Antibody variants against a Catenibacterium cupin

The target was a cupin domain-containing protein from Catenibacterium: MNYTLEDIKKQSPYPIGELNTAYAKYFVGNSYLYSINNQEVNISNVTFEPGCRNNWHIHHGAGQILLCTAGRGYYQEWGKPAQELNVGDTVYIAPEIKHWHGAAPESYFVHIAESVPNENASNEWLEAVDEEEYLKLK

The starting binder was an antibody Fv: VH: EVQLVQSGAEVKKPGSSVKVSCKASGGTFSDVVISWVRQAPGQGLEWMGGINPDEDYTNYAQKFQGRVTITADESTSTAYMELSSLRSEDTAVYYCARYDPRRLIIDSWGQGTLVTVSS VL: NFMLTQPHSVSESPGKTVTISCTRSSGSSGRSYVYWYQQRPGSAPTTVIYRSNKRPSGVPDRFSGSIDSSSNSASLTISGLKTEDEADYYCQSNGRGPGEMVFGGGTKLTVL

Predicted complex (target, then binder):
Amino acid sequence: MNYTLEDIKKQSPYPIGELNTAYAKYFVGNSYLYSINNQEVNISNVTFEPGCRNNWHIHHGAGQILLCTAGRGYYQEWGKPAQELNVGDTVYIAPEIKHWHGAAPESYFVHIAESVPNENASNEWLEAVDEEEYLKLK
Amino acid sequence: EVQLVQSGAEVKKPGSSVKVSCKASGGTFSDVVISWVRQAPGQGLEWMGGINPDEDYTNYAQKFQGRVTITADESTSTAYMELSSLRSEDTAVYYCARYDPRRLIIDSWGQGTLVTVSS
Amino acid sequence: NFMLTQPHSVSESPGKTVTISCTRSSGSSGRSYVYWYQQRPGSAPTTVIYRSNKRPSGVPDRFSGSIDSSSNSASLTISGLKTEDEADYYCQSNGRGPGEMVFGGGTKLTVL
């Protein structure tokens, strides 16, 4: 099922926030960030427009948790099939795993992102997800 | 230490098929990708495809799509590559390789299987 | 799709240093890891560099890898050359689909 902007506004209790310009070069399409909390644990609301996805990347030193709250998206680890993400799904992204996530090609997608604090943590951004392979996911 | 042992050399006629096996020992067949790479005489390495046995997930090079089938049997830790409609230009050494997606490394290569296609 | 270009051959004397280049054609929107494999005559390839600049256990520290993102190129450097280093060397990067491998054409290293 494909979800519109109006759909995800009803489903998500958090604001869409601001256009993600800081990481735009590692994304195809537009995403938006709203900071929910930055005390001790970083928690953000992340909104992806239809077709928006980040590049393949790795979280070093710490993992990330996604709580899927609106729309429909995908998560994929290198060498595995893509996993569809729906409202109520939780994804634990282990450190050192090459992965990507984003919206389905014709649906908005919203998740809360939670990062485990680690002063030595970093992100390593890699290549873009192949467009032809991505579009097969529908 | 993981070792990959492949089946023996084969001589085939044009138009036939070949099925090469790749058996793993000394490690898990779990959470890995088994890749198949060939090398024609005097030529470089060419990727053919791969399989993630746990996920029953395969990916094939466009060049071989429709002629190659890659399968795995987790109970015997054996992967298979079958190439059909053989031609003389399919004469090559066929390698399997074990890729660990958590470490992002090929940690083992099979010894290679020579397939000769001649009339 | 992209290609990886390597010199056909390089040669150098024992004890010296050699660098083998691997240049990616244009069209990439991100940086992918580069891998290096050594293949001695009659033998299967073995991994000597992974994730662009890391050595597997057992590979001597005289082997090193580097990336020059500004020129879309990678390099394998072998210092203190030994006659046993004489082999073909292939670079490889990830292709478009998950699990896809793209190899360079290979470089024959002669140690004289």

Residues are numbered sequentially along each chain, not by an antibody scheme. All structures and outcomes were computed, so statements about binding describe predicted interfaces that no experiment has tested.

In the starting model, the heavy chain covered a target loop made of W78, G79, K80 and P81, and also reached target I97 and K98. The light chain shared target W78, lay against target strand residues W56, I58 and L126, and met the target's acidic E124, E127 and D130. Each trial made one mutation in the best design so far.

The first trial, light-chain G30D, lowered predicted affinity. This CDR-L1 glycine had no stable contact with the target, and the variant could not be placed reliably. A carboxylate near target E127 may have been repelled, or the loop may have needed glycine's flexibility.

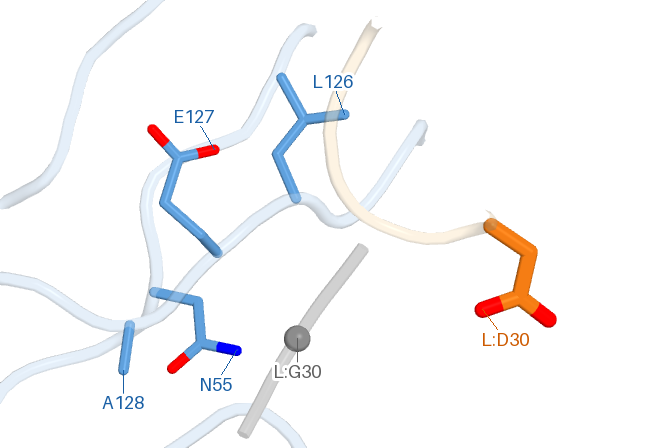
Light-chain G30D, overlaid on the earlier pose, with the old residue gray, the new one orange and target N55, L126, E127 and A128 blue. These views use one predicted model apiece and draw its polar contacts as dashes; the text follows the consensus of the predictions, so the two can differ.

With heavy-chain L104Y, predicted affinity fell sharply. The leucine, in CDR-H3, had rested against target K98, whose long hydrocarbon stem suits an aliphatic partner. The tyrosine variant gave no trustworthy complex, so crowding by its ring was only a possible cause.

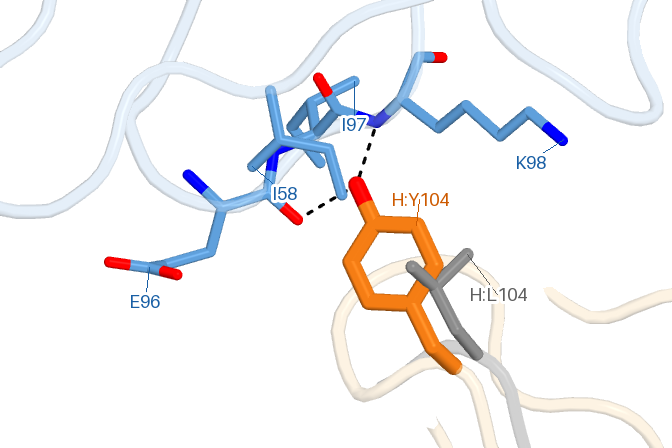
Heavy-chain L104Y beside target I58, E96, I97 and K98.

Light-chain Y33F left predicted affinity about level and was not kept. The CDR-L1 tyrosine packed against target I58, E124 and L126 and hydrogen-bonded to E124. Phenylalanine preserved the packing without that bond, suggesting that the hydroxyl contributed little.

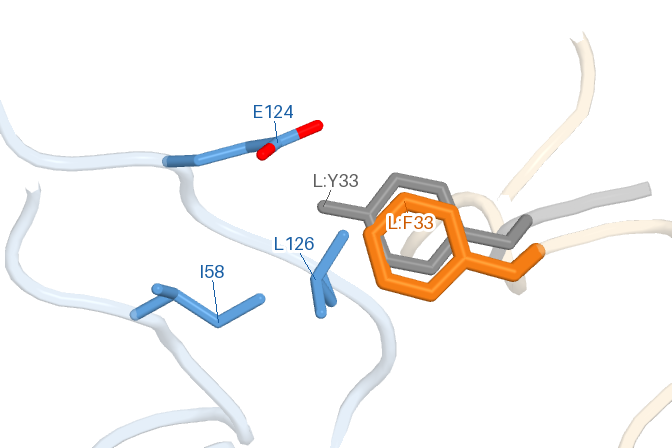
Light-chain Y33F with target I58, E124 and L126.

Heavy-chain Y57T was expected to hurt binding badly. In CDR-H2, the tyrosine had lain across target G79, K80 and P81, where glycine backbone and proline offer a good surface for a ring. Threonine might have been too short to cover it, but the variant's placement was uncertain.

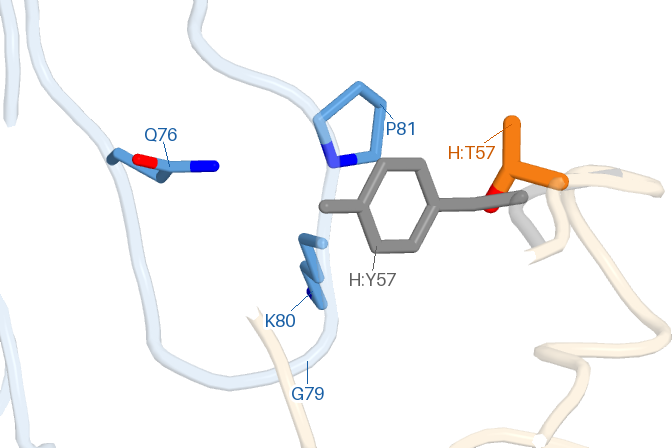
Heavy-chain Y57T, overlaid on the earlier pose, near target Q76, G79, K80 and P81.

Heavy-chain L104F brought a steep fall in predicted affinity. No dependable model showed what replaced leucine's contact with target K98. Since tyrosine had fared similarly, the likelier problem was the rigid aromatic ring that the two share.

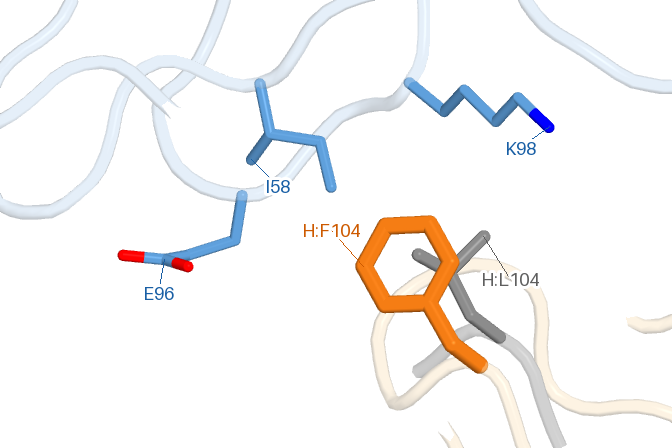
Heavy-chain L104F beside target I58, E96 and K98.

After heavy-chain R102Y, predicted affinity fell. The CDR-H3 arginine had leaned on target I97, while the variant had no clear binding arrangement. A flexible, positive side chain may have suited the neighbourhood of target E96, although no salt bridge to it was seen.

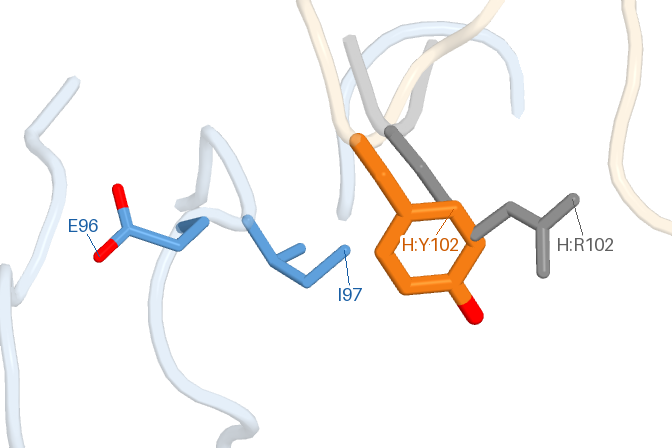
Heavy-chain R102Y with target E96 and I97.

Light-chain R31S was expected to hurt greatly. This CDR-L1 arginine had formed a backbone-to-backbone hydrogen bond with target E127. Serine could in principle do the same, and the variant was not modelled with confidence, so the contacts did not explain the loss.

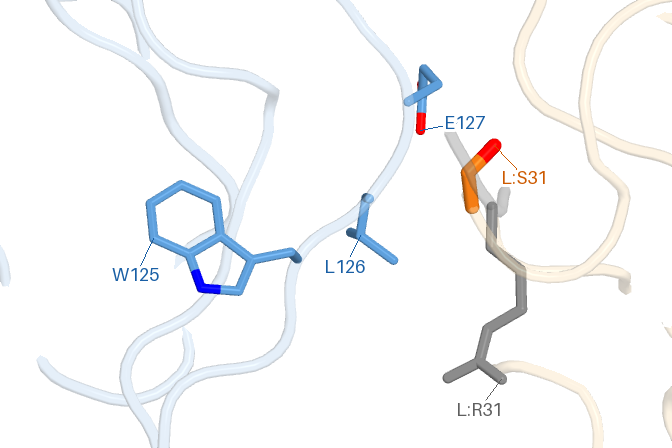
Light-chain R31S alongside target W125, L126 and E127.

Heavy-chain P101L raised predicted affinity substantially and replaced the start as the best design so far. The CDR-H3 proline had only grazed target W78, whereas leucine packed against it, plausibly burying more of the large indole ring. Elsewhere, light-chain R96 gained a salt bridge to target E132, so the benefit may have extended beyond the mutated position.

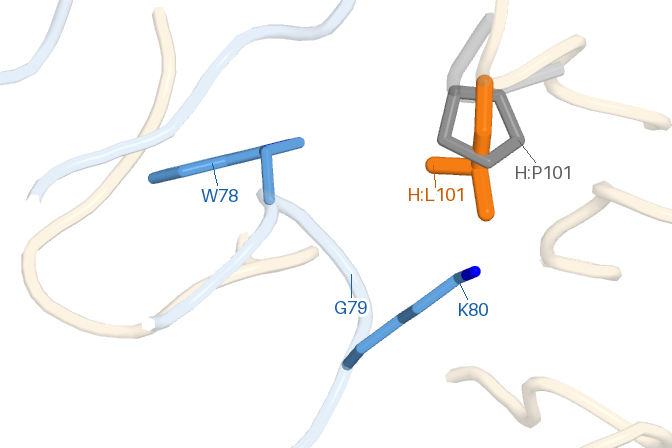
Heavy-chain P101L with target W78, G79 and K80.

On that background, heavy-chain V33L made no real difference to predicted affinity and was set aside. The CDR-H1 valine now just brushed target G79, and leucine made fuller contact. Glycine has no side chain to bury, which may have limited the return.

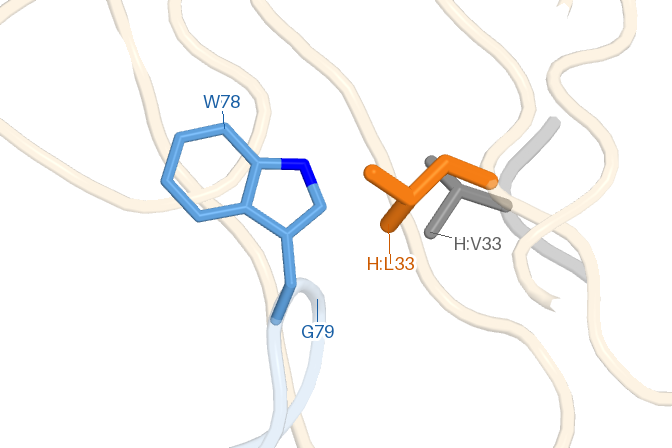
Heavy-chain V33L near target W78 and G79.

Heavy-chain D31G was expected neither to help nor to hurt, and the aspartate stayed. This CDR-H1 residue had formed a salt bridge with target K80 at the start, but hardly met it in the best design so far. Glycine made no lasting contact, and apparently there was little left to lose.

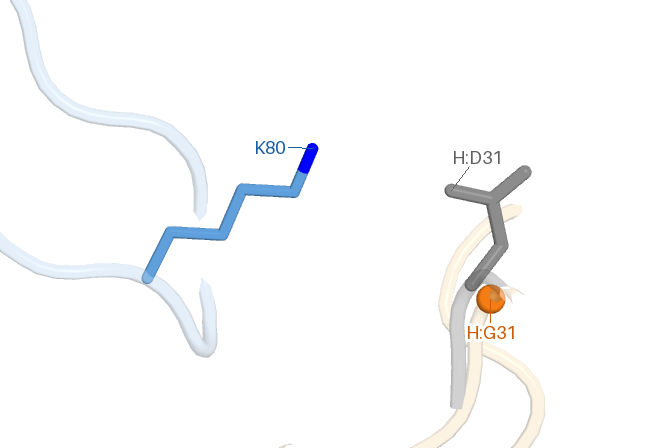
Heavy-chain D31G with target K80.

With light-chain R96H, predicted affinity held steady, and the mutation was not adopted. The CDR-L3 arginine had formed salt bridges with target D130 and E132. Histidine lost these but still packed against D130 and hydrogen-bonded to it, which may have been adequate compensation.

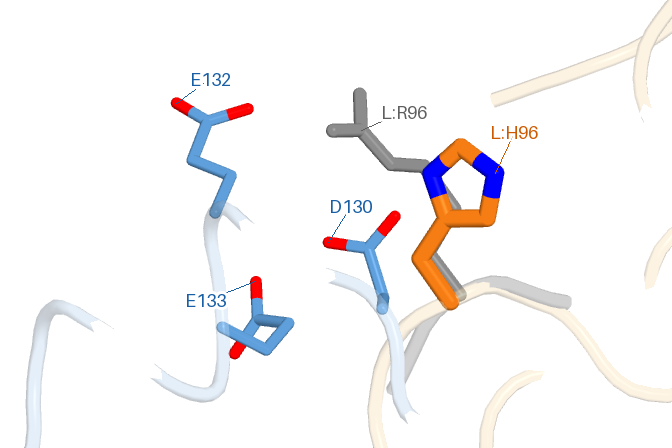
Light-chain R96H near target D130, E132 and E133.

Heavy-chain Y57E left predicted affinity essentially unchanged and was not carried forward. Glutamate gave up the ring's packing on target G79, K80 and P81 and found no regular partner. Meanwhile, heavy-chain Y99 gained a hydrogen bond to target W78, heavy-chain L101 reached target G79, and light-chain R96 reached target E133. Light-chain S32 and P98 lost contact with target E127 and W56, respectively, and light-chain R96 lost its salt bridge to target D130. These shifts may have balanced out. The ring was thus dispensable here, but threonine had been tried before heavy-chain P101L, so the two replacements were not directly comparable.

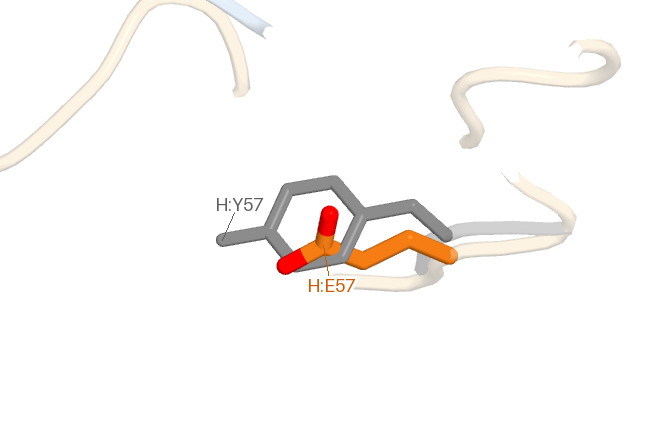
Heavy-chain Y57E, with the old binder overlaid on the new pose and no target residue close enough to draw.

Light-chain G97R increased predicted affinity and joined heavy-chain P101L in the best design so far. The CDR-L3 glycine had made only glancing contact with target W78, while arginine packed against target E133. Its positive charge probably suited this acidic stretch, although it formed no salt bridge in the model.

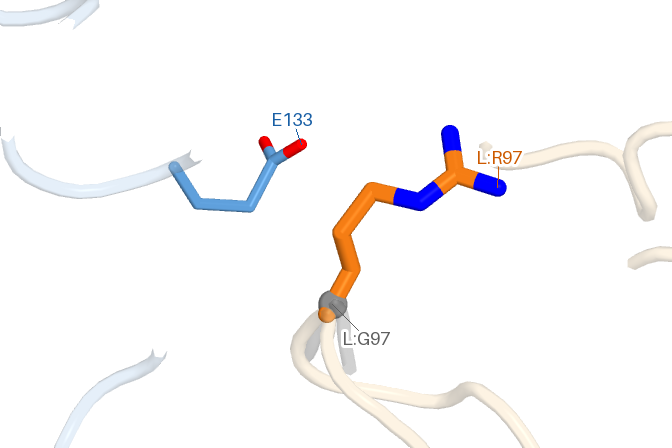
Light-chain G97R with target E133.

Light-chain Y33V caused a large drop in predicted affinity. Valine still touched target L126 but lost the packing on target I58 and E124 and the hydrogen bond, and light-chain S32 parted from target E127. New salt bridges, from heavy-chain E55 to target K80 and light-chain K54 to target E124, did not make up for this, nor did contact between heavy-chain L104 and target I58. Given the earlier tolerance of phenylalanine, the ring's broad coverage seemed to be what mattered.

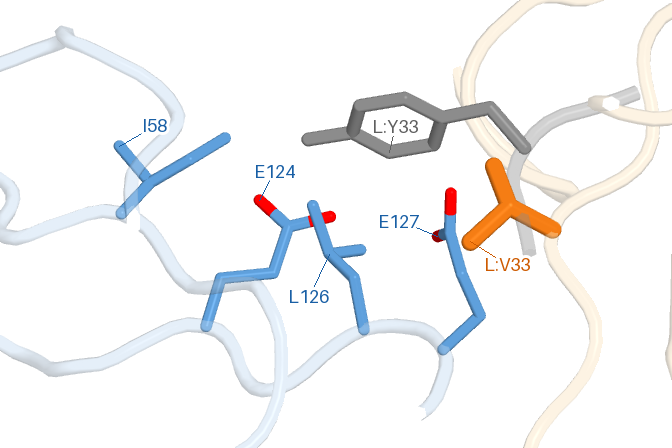
Light-chain Y33V among target I58, E124, L126 and E127.

Light-chain G99I was expected to help and was kept. This CDR-L3 glycine had scarcely reached target W78, whereas isoleucine settled against target G79. The added nonpolar contact, or a stiffer binder loop, may have been responsible. Contact with target G79 was no guarantee in itself, as heavy-chain V33L had shown.

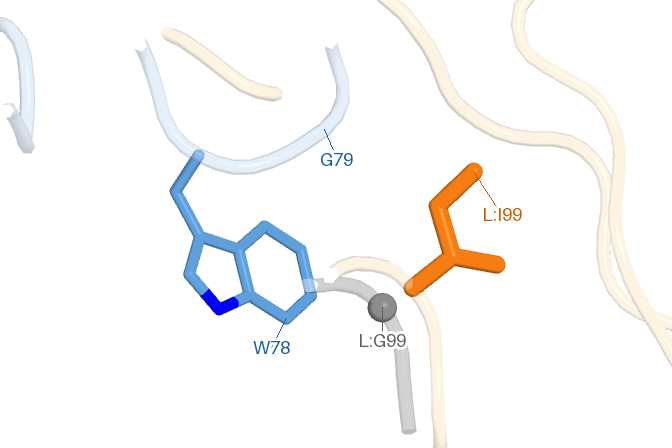
Light-chain G99I beside target W78 and G79.

The best design overall combined heavy-chain P101L with light-chain G97R+G99I, giving a confidently modelled interface and far higher predicted affinity than the start: VH: EVQLVQSGAEVKKPGSSVKVSCKASGGTFSDVVISWVRQAPGQGLEWMGGINPDEDYTNYAQKFQGRVTITADESTSTAYMELSSLRSEDTAVYYCARYDLRRLIIDSWGQGTLVTVSS VL: NFMLTQPHSVSESPGKTVTISCTRSSGSSGRSYVYWYQQRPGSAPTTVIYRSNKRPSGVPDRFSGSIDSSSNSASLTISGLKTEDEADYYCQSNGRRPIEMVFGGGTKLTVL

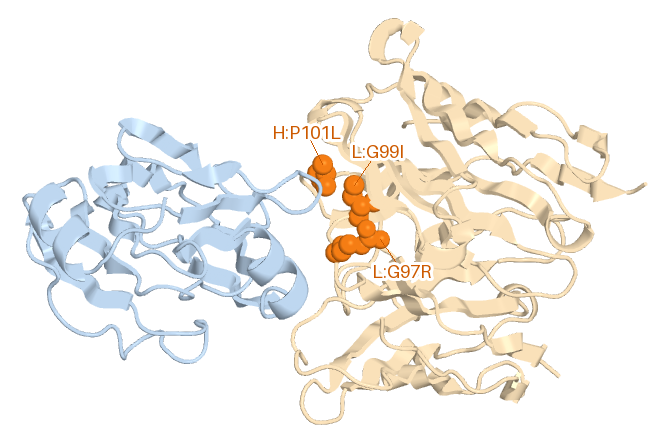
The final complex, with the target pale blue, the binder pale orange and the side chains that differ from the start as orange spheres.

The predictions favored a binder that surrounded target W78 and G79 with largely nonpolar side chains: heavy-chain Y99 and L101 and light-chain P98 and I99. Light-chain N94 added packing, and heavy-chain N52 hydrogen-bonded to the target backbone. Over target E124 and L126, they favored an aromatic ring at light-chain position 33. The target's acidic E124, D130, E132 and E133 were met by light-chain R51, R96 and R97, with histidine tolerated at 96.

The changes to avoid, by these predictions, were aromatic rings at heavy-chain 102 and 104 and, in the light chain, aspartate at 30, serine at 31 and valine at 33. Threonine at heavy-chain 57 was also disfavored, at least in the starting background.